Side-chain substitutions in an antibody Fv against a Campylobacter peptidase M15C domain-containing protein

The surface covered by this antibody Fv was a patch of helices and neighbouring loops on a peptidase M15C domain-containing protein from Campylobacter. It mixed charged and polar side chains with tyrosine rings and other nonpolar surface.

Target sequence: MTLGQNQEKFTQDLVQILNYLIDNGYTIRLGEVERTQAQQYLYIKEGKSKTYNSMHLKRCAADLHIFKGGEWLQSKTQLQSIGDYWESLDKNNKWGGNFKNFIDTPHFERQC

Starting Fv: VH: QITLKESGPTLVKPTQTLTLTCTVSGFSLTSNYVHWIRQPPGKALEWLGVIFLNGKARYNAAFMSRLTITKDNSKNQVVLTMNNMDPVDTATYYCARQAINRMYLDYWGQGTLVTVSS VL: DIQMTQSPSSLSASVGDRVTITCKASQDIFDFLAWYQQKPGKAPKLLIYDATKLQTGVPDRFSGSGYGTDFTFTISSLQPEDIATYFCQQYLHRPFTFGQGTKLEIK

Predicted starting complex, target first:
């Protein structure tokens, strides 16, 4: 698949997870989608990222800030079922809560 | 009408492999998840695992060394394989549906009793 | 694992009585709790999802309440056909876990 085709598939999956979250009583605030190289470099210096090859650079990732009952959900345990849903949509979908080297629970991506 | 039906052997000897088939109707395995759950006689239900839309499975850690769940979307079948059966694995085995956009199990099969004895 | 503790383990009541069953989760599960009815030899039937929401086709004498760790299931006026075992189940976190069940009998 081309980069554009991957970006379009990511967008289709993003719509599905947003609907899933709303249907199950979550509320969402969108975080970062596209990230610039300059911002990525700054994040690495601040310890907020460990890669120069983030899917945010390719518009194949989004951060979702997820709330339930007014509580901001940040732990892997609280978000595990949501991460499972994301990864079930496509073999290339990865949830940042399952990252081994740097857990990033708001992060949802399509690896491409 | 949504249905799930478990089928397979009702008697298995210790150390043998159990294979159960869940046949579904009224919904597609491309847009629904299927779970396996068992109930030992007189005991609480135990969740065994789930198969996701993409064919990836997740298992209860207590059983994961012995479990495999697979599916065939075109045959409307989900298959549970459990190795090295023991008398403590005697239970009624159920399959159940989770709709893609929900988190709960809304329809269950009738179950099949599997007895493990010499 | 999230433990679900259900009480009582059994109870007897008369037709028309109000019946209450409780379920406690070992950690916060928000409203991700279901109640099932299971008649002898039959599959569990979903009655309540998301702690309080009635499944389609379920009589409105059944209800659920609670949020977080403490949940209550109520039958407002017991009917003869309500003889069953009732279970709670959490679906926040794998493995999904179930209460031990409450066997309900009619006097």
């Amino acid at each position: 698949m081309t980069l554009g085709q991957n970006q379009e598939k990511f967008t289709q999956d993003l719509v599905q997870i947003l609907n899933y979250l709303i249907d199950n009583g979550y509320t969402i605030r969108l975080g970062e989608v596209e990230r610039t190289q300059a911002q990525q470099y700054l994040y690495i210096k601040e310890g907020k990222s460990k890669t120069y090859n983030s899917m945010h650079l390719k518009r194949c990732a989004a951060d979702l800030h997820i709330f339930k009952g007014g509580e901001w959900l940040q732990s892997k345990t609280q978000l595990q079922s949501i991460g499972d849903y994301w990864e079930s949509l496509d073999k290339n979908n990865k949830w940042g809560g399952n990252f081994k080297n740097f857990i990033d629970t708001p992060h949802f991506e399509r690896q491409c | 009408q949504i249905t799930l039906k478990e089928s397979g052997p009702t008697l298995v000897k210790p150390t043998q492999t159990l294979t159960l088939t869940c046949t579904v109707s009224g919904f597609s395995l491309t847009s629904n998840y299927v779970h396996w759950i068992r109930q030992p006689p007189g005991k609480a239900l135990e969740w065994l695992g789930v198969i996701f839309l993409n064919g990836k499975a997740r298992y209860n850690a207590a059983f994961m060394s012995r479990l495999t769940i697979t599916k065939d979307n075109s045959k409307n079948q989900v298959v549970l394989t459990m190795n090295n059966m023991d008398p403590v694995d005697t239970a009624t085995y159920y399959c159940a549906r989770q709709a893609i956009n929900r988190m709960y199990l809304d329809y269950w099969g009738q179950g099949t009793l599997v007895t493990v004895s010499s | 694992d999230i433990q679900m503790t259900q009480s009582p383990s059994s109870l007897s009541a008369s037709v028309g009585d109000r019946v209450t069953i409780t379920c406690k989760a070992s950690q916060d599960i928000f409203d991700f709790l279901a109640w099932y009815q299971q008649k002898p030899g039959k599959a569990p039937k979903l009655l309540i999802y998301d702690a309080t929401k009635l499944q389609t086709g379920v009589p409105d004498r059944f209800s659920g309440s609670g949020y977080g760790t403490d949940f209550t299931f109520t039958i407002s006026s017991l009917q003869p056909e309500d003889i069953a075992t009732y279970f709670c189940q959490q679906y926040l976190h794998r493995p999904f876990t179930f209460g031990q069940g409450t066997k309900l009998e009619i006097k």

All structures, and whether each change moved binding up or down, came from computation and were never checked by experiment. Binder residues are marked HC for the heavy chain or LC for the light chain, and are numbered sequentially along each chain. Each mutant was made from, and compared with, the best design up to that point, called the template.

HC R102N, in CDR-H3, was predicted to be very harmful. The arginine had formed a hydrogen bond to the backbone of target D23, whereas the asparagine mutant could not be placed reliably on the target. Asparagine is shorter and uncharged, so reach or charge may have mattered, but the damage could not be traced to that particular bond. The template kept its arginine.

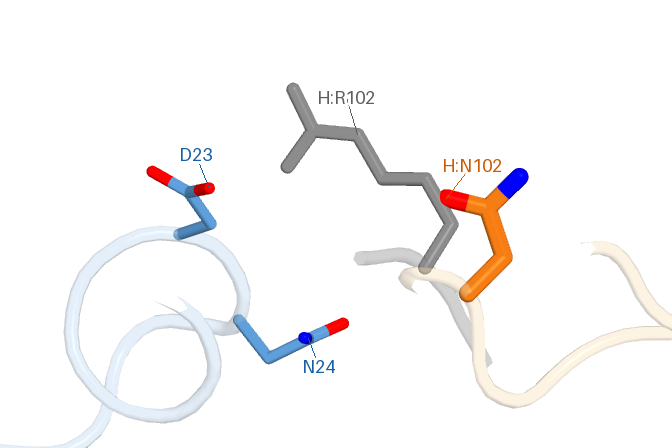
HC R102N is shown near target D23 and N24, with the old side chain in gray, the new one in orange and target residues in blue. The close-ups each come from a single predicted structure, whose polar contacts are dashed; the text counts only contacts that most of the models share.

LC H93E, in CDR-L3, was predicted to be helpful and became the template. Histidine and glutamate both rested against target T77, so the differences lay elsewhere. HC R58, initially paired with target E87, gained a salt bridge to target D84, while HC M103 picked up contact with target Y26 and LC R94 with target S81. The benefit may therefore have come from a settling of the wider interface.

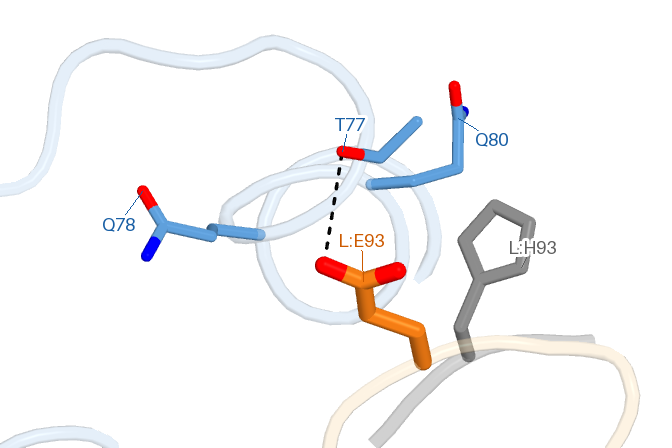
LC H93E is shown with target T77, Q78 and Q80.

The prediction for HC F52L, in CDR-H2, was also helpful, and the leucine was carried forward. It lay against target D84 as the phenylalanine had, although HC Y33 lost its hydrogen bond to target S88. A smaller hydrophobic side chain may have fitted more comfortably against this helix, but the contacts alone did not account for the gain.

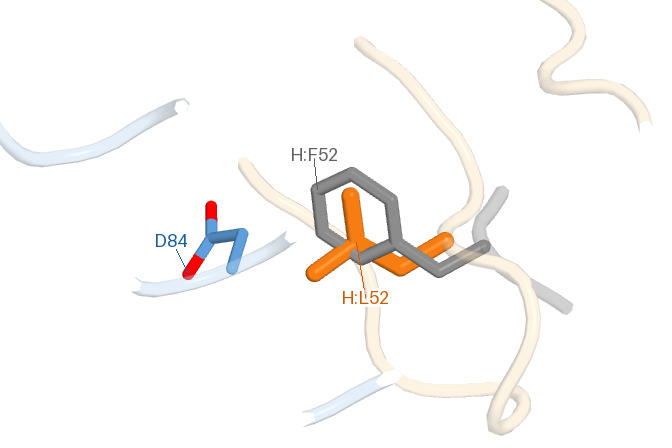
HC F52L is shown beside target D84.

LC F32G/R94H came out as harmful in the prediction and was dropped. In CDR-L1, LC F32 had packed against target Y26 and K68, and glycine held no lasting contact. In CDR-L3, LC R94 had touched target S81 and formed a salt bridge with target D84, whereas histidine only grazed target T77 and S81. New contacts from HC M103 to target Y20 and from LC Y67 to the backbone of target G69 evidently did not compensate. Both substitutions removed interactions, so neither could be blamed alone.

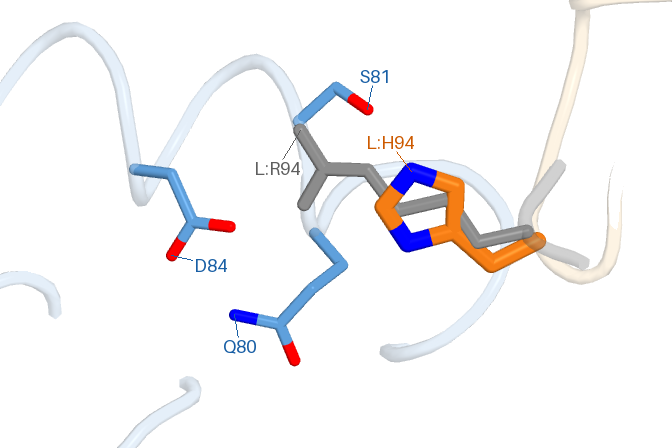
LC R94H is shown with target Q80, S81 and D84.

HC R58L, in CDR-H2, was predicted to be harmful, leaving the template unchanged. The arginine's salt bridge to target D84 gave way to a glancing contact from leucine. A shorter, nonpolar side chain offers a carboxylate neither an opposite charge nor a hydrogen bond, which probably explained the loss.

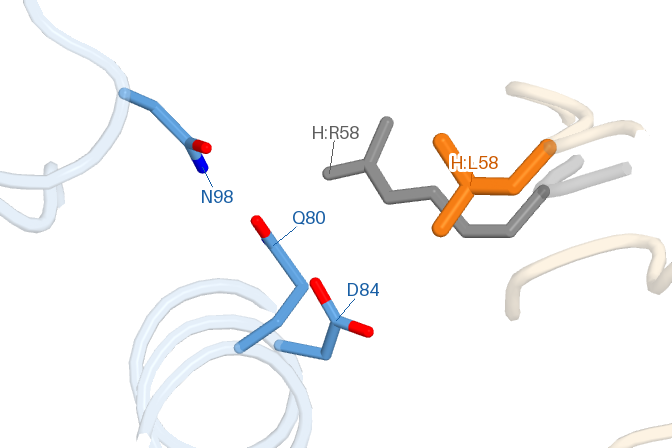
HC R58L is shown with target Q80, D84 and N98.

Combining HC I100N with LC F30Y was predicted to be harmless but no improvement, and neither was kept. In CDR-H3, the isoleucine had leaned on target Y85, while asparagine only brushed target Y20 and Y85. In CDR-L1, tyrosine preserved the phenylalanine's packing against target K68, E71 and L73 and added a hydrogen bond to E71. A loss and a gain may have cancelled, or both may have been unimportant.

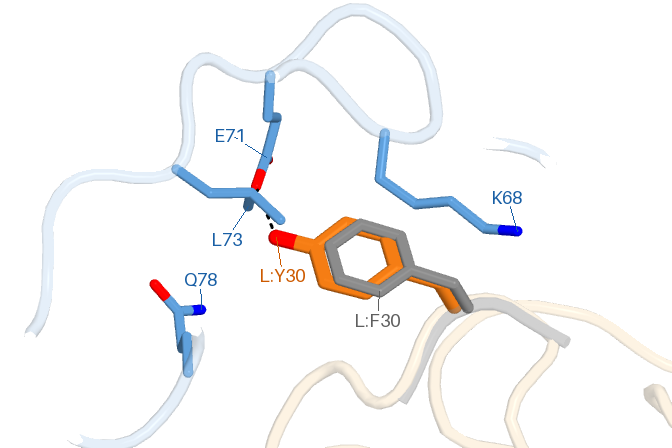
LC F30Y is shown with target K68, E71, L73 and Q78.

HC I100K/LC D31S was likewise computed to be harmless, and the template stood. Lysine still packed against target Y85, presumably through the hydrocarbon part of its side chain. In CDR-L1, serine replaced the aspartate's salt bridge to target K68 with a hydrogen bond, so that lysine retained a polar partner. HC R102 also lost its bond to the backbone of target D23, which suggested that this bond alone had not explained the HC R102N result.

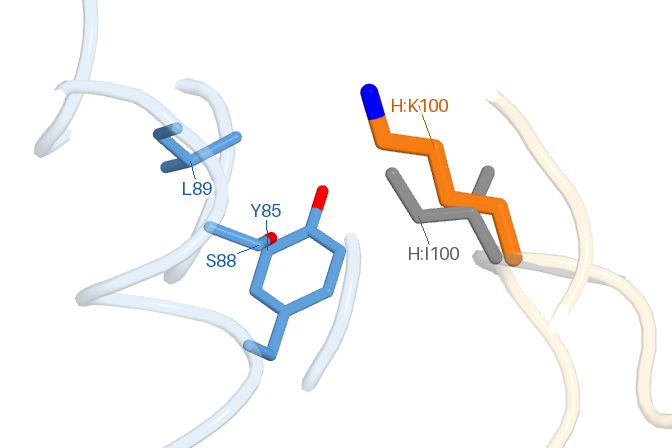
HC I100K is shown with target Y85, S88 and L89.

HC L52K was predicted to be very harmful, so the leucine stayed. Lysine kept the packing against target D84 and even added a salt bridge to it, while HC R102 lost its hydrogen bond to the backbone of target D23. Those contacts did not explain so large a drop. One possibility was that target D84, already paired with HC R58 and LC R94, could not repay the cost of stripping water from another positive charge and crowding it among the others.

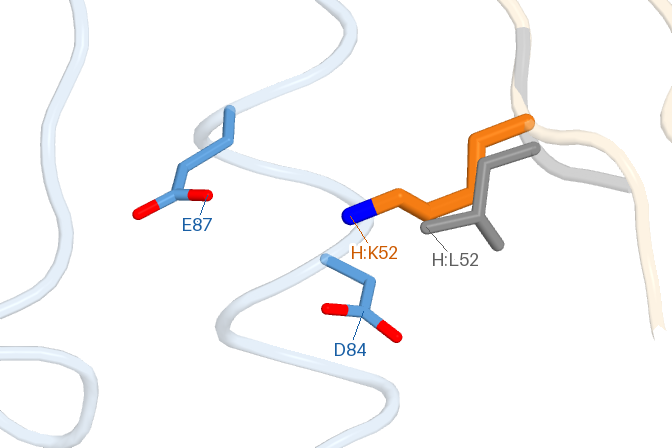
HC L52K is shown with target D84 and E87.

HC A99R/LC L92F was predicted to be helpful, and both substitutions entered the template. In CDR-L3, the leucine had only skimmed target Q78, whereas the larger phenylalanine ring packed against target L73 and Q78. In CDR-H3, neither alanine nor arginine at HC 99 made a persistent target contact. The added packing was the visible explanation, but an indirect effect of the arginine on loop shape or charge could not be excluded, because the two were never separated.

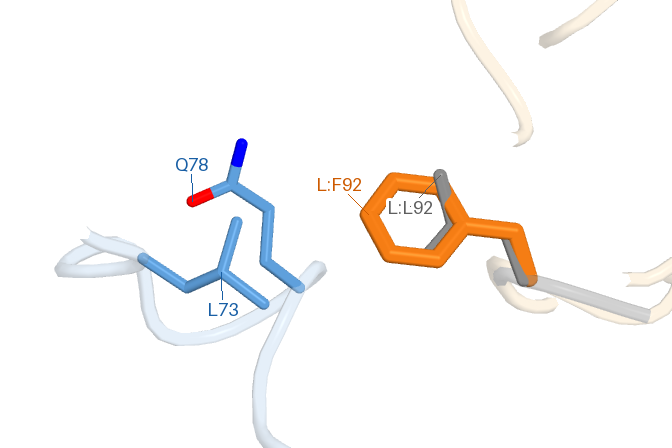
LC L92F is shown with target L73 and Q78.

For HC M103T, in CDR-H3, the predicted effect was neutral, and methionine was retained. The long, flexible methionine had spread across target Y20, N24 and Y26, while threonine reached only N24. Contact with those tyrosines apparently contributed little from this position, despite looking substantial.

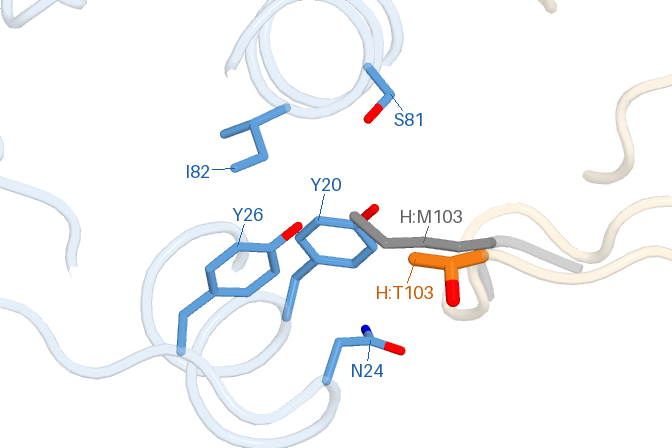
HC M103T is shown with target Y20, N24, Y26, S81 and I82.

LC R94Y was predicted to be harmless, with no gain to carry forward. The arginine's contact with target S81 and salt bridge to target D84 were exchanged for tyrosine packing against target Q80. The ring may have made up the difference, or HC R58 may have been a sufficient partner for target D84. Either way, a positive charge at LC 94 seemed dispensable in this template.

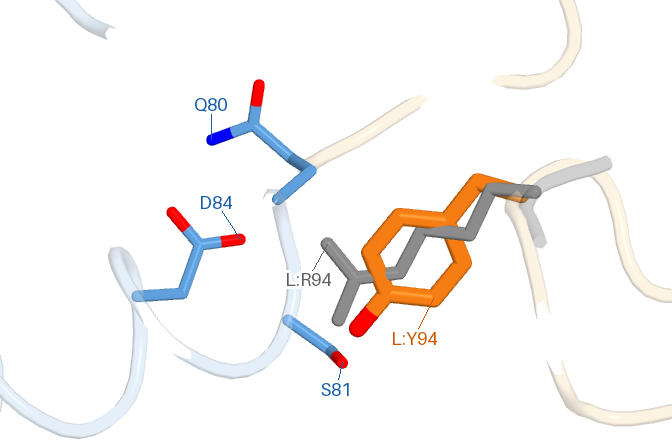
LC R94Y is shown with target Q80, S81 and D84.

Predicted binding was essentially unchanged by HC I100R, which was not adopted. Arginine lay against target Y85 as isoleucine had and added a hydrogen bond to the backbone of target S88, while LC F30 gained contact with target G69. A new hydrogen bond often just replaces one to water, which may be why the extra contacts brought no clear benefit.

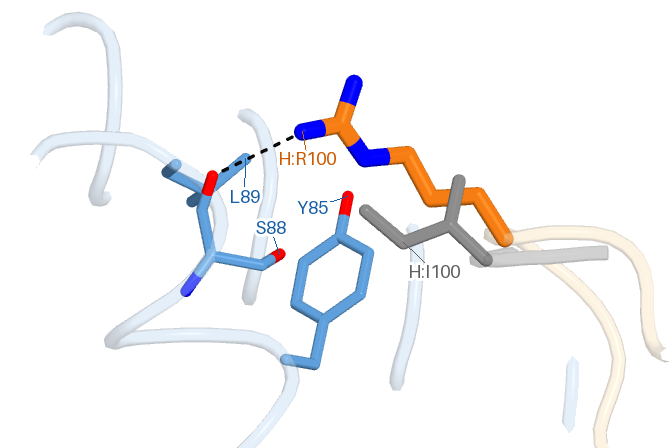
HC I100R is shown with target Y85, S88 and L89.

LC D31P was very harmful by prediction and was discarded. The aspartate had formed a salt bridge with target K68, and the proline mutant gave no trustworthy bound arrangement. Unlike the serine tried earlier, proline has no polar side-chain group to offer a lysine. Its ring also restricts the backbone and might have disturbed the flanking LC F30 and F32.

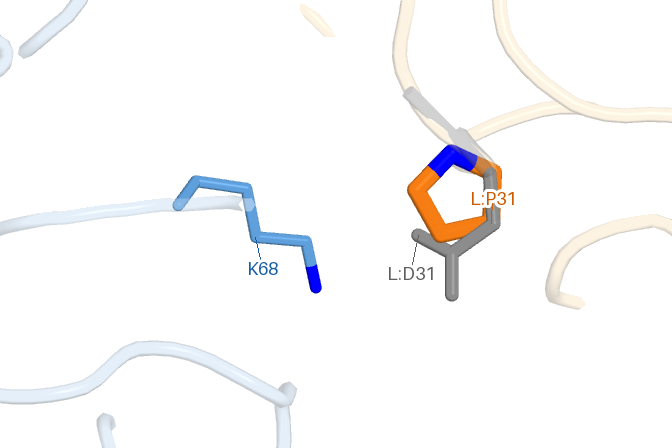
LC D31P is shown beside target K68.

HC R58Y/LC F32S was predicted to be harmful, and the template stayed as it was. The tyrosine gave up the salt bridge to target D84, instead packing against target Q80 and hydrogen bonding to target Q80 and N98. The serine made only marginal contact with target K68, where phenylalanine had covered target Y26 and K68, and LC F30 traded contact with target L73 for G69. The result agreed with earlier losses involving these positions, although the share of each substitution remained unknown.

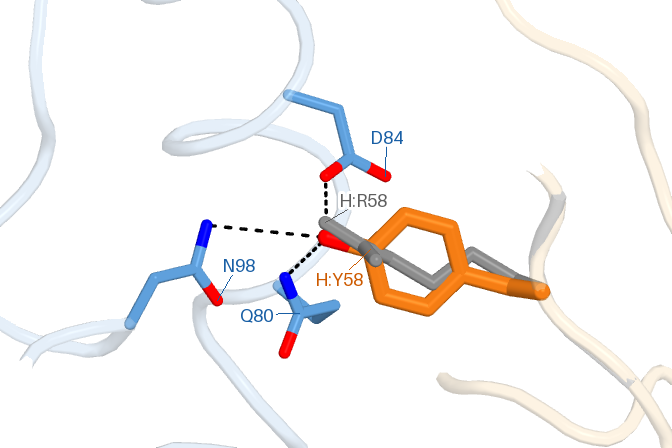
HC R58Y is shown with target Q80, D84 and N98.

LC D31Y was predicted to be very harmful and was rejected. The aspartate that had paired with target K68 was gone, and the mutant's position on the target was too uncertain to read new contacts from it. Because serine had been tolerated alongside HC I100K, lost charge seemed an incomplete explanation. The bulky ring may simply have lacked room against the target's loops.

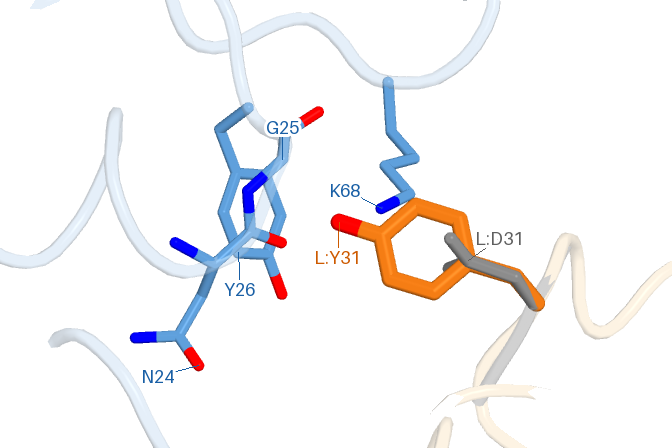
LC D31Y is laid onto the template's pose, with target N24, G25, Y26 and K68.

The best design overall carried HC F52L/A99R and LC L92F/H93E. It was predicted to bind far better than the starting Fv, and its interface was modelled with confidence.

Final Fv: VH: QITLKESGPTLVKPTQTLTLTCTVSGFSLTSNYVHWIRQPPGKALEWLGVILLNGKARYNAAFMSRLTITKDNSKNQVVLTMNNMDPVDTATYYCARQRINRMYLDYWGQGTLVTVSS VL: DIQMTQSPSSLSASVGDRVTITCKASQDIFDFLAWYQQKPGKAPKLLIYDATKLQTGVPDRFSGSGYGTDFTFTISSLQPEDIATYFCQQYFERPFTFGQGTKLEIK

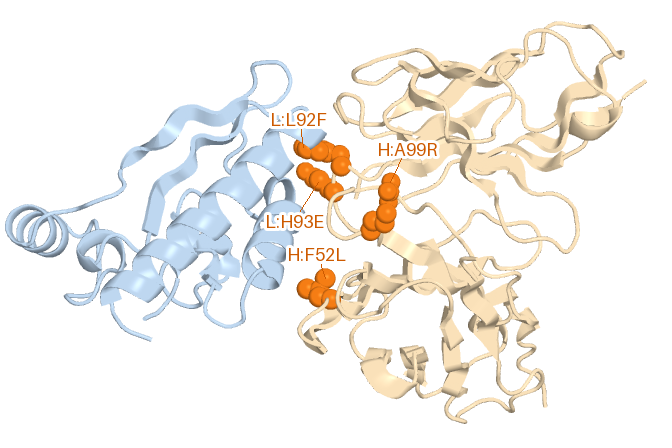
The whole final complex is shown with the target in pale blue, the binder in pale orange and the side chains that differ from the start as orange spheres.

Taken together, the predictions favored arginine at HC 58 to pair with target D84, and leucine over phenylalanine or lysine beside it at HC 52. Around target Y26, K68 and L73, they favored aromatic rings at LC 30 and 32, flanking a small polar residue at LC 31 that could engage K68. The evidence for LC 30 and 32 came only from paired substitutions. Near target T77 and Q78, they preferred glutamate at LC 93 and phenylalanine at LC 92, the latter tested only together with HC A99R.

HC 100, HC 103 and LC 94 appeared more forgiving, whereas HC 102 was best left as arginine for reasons the contacts did not settle. The changes to avoid, by these predictions, were lysine at HC 52, asparagine at HC 102, proline or tyrosine at LC 31, removal of the HC 58 salt bridge and, probably, shrinking LC 32.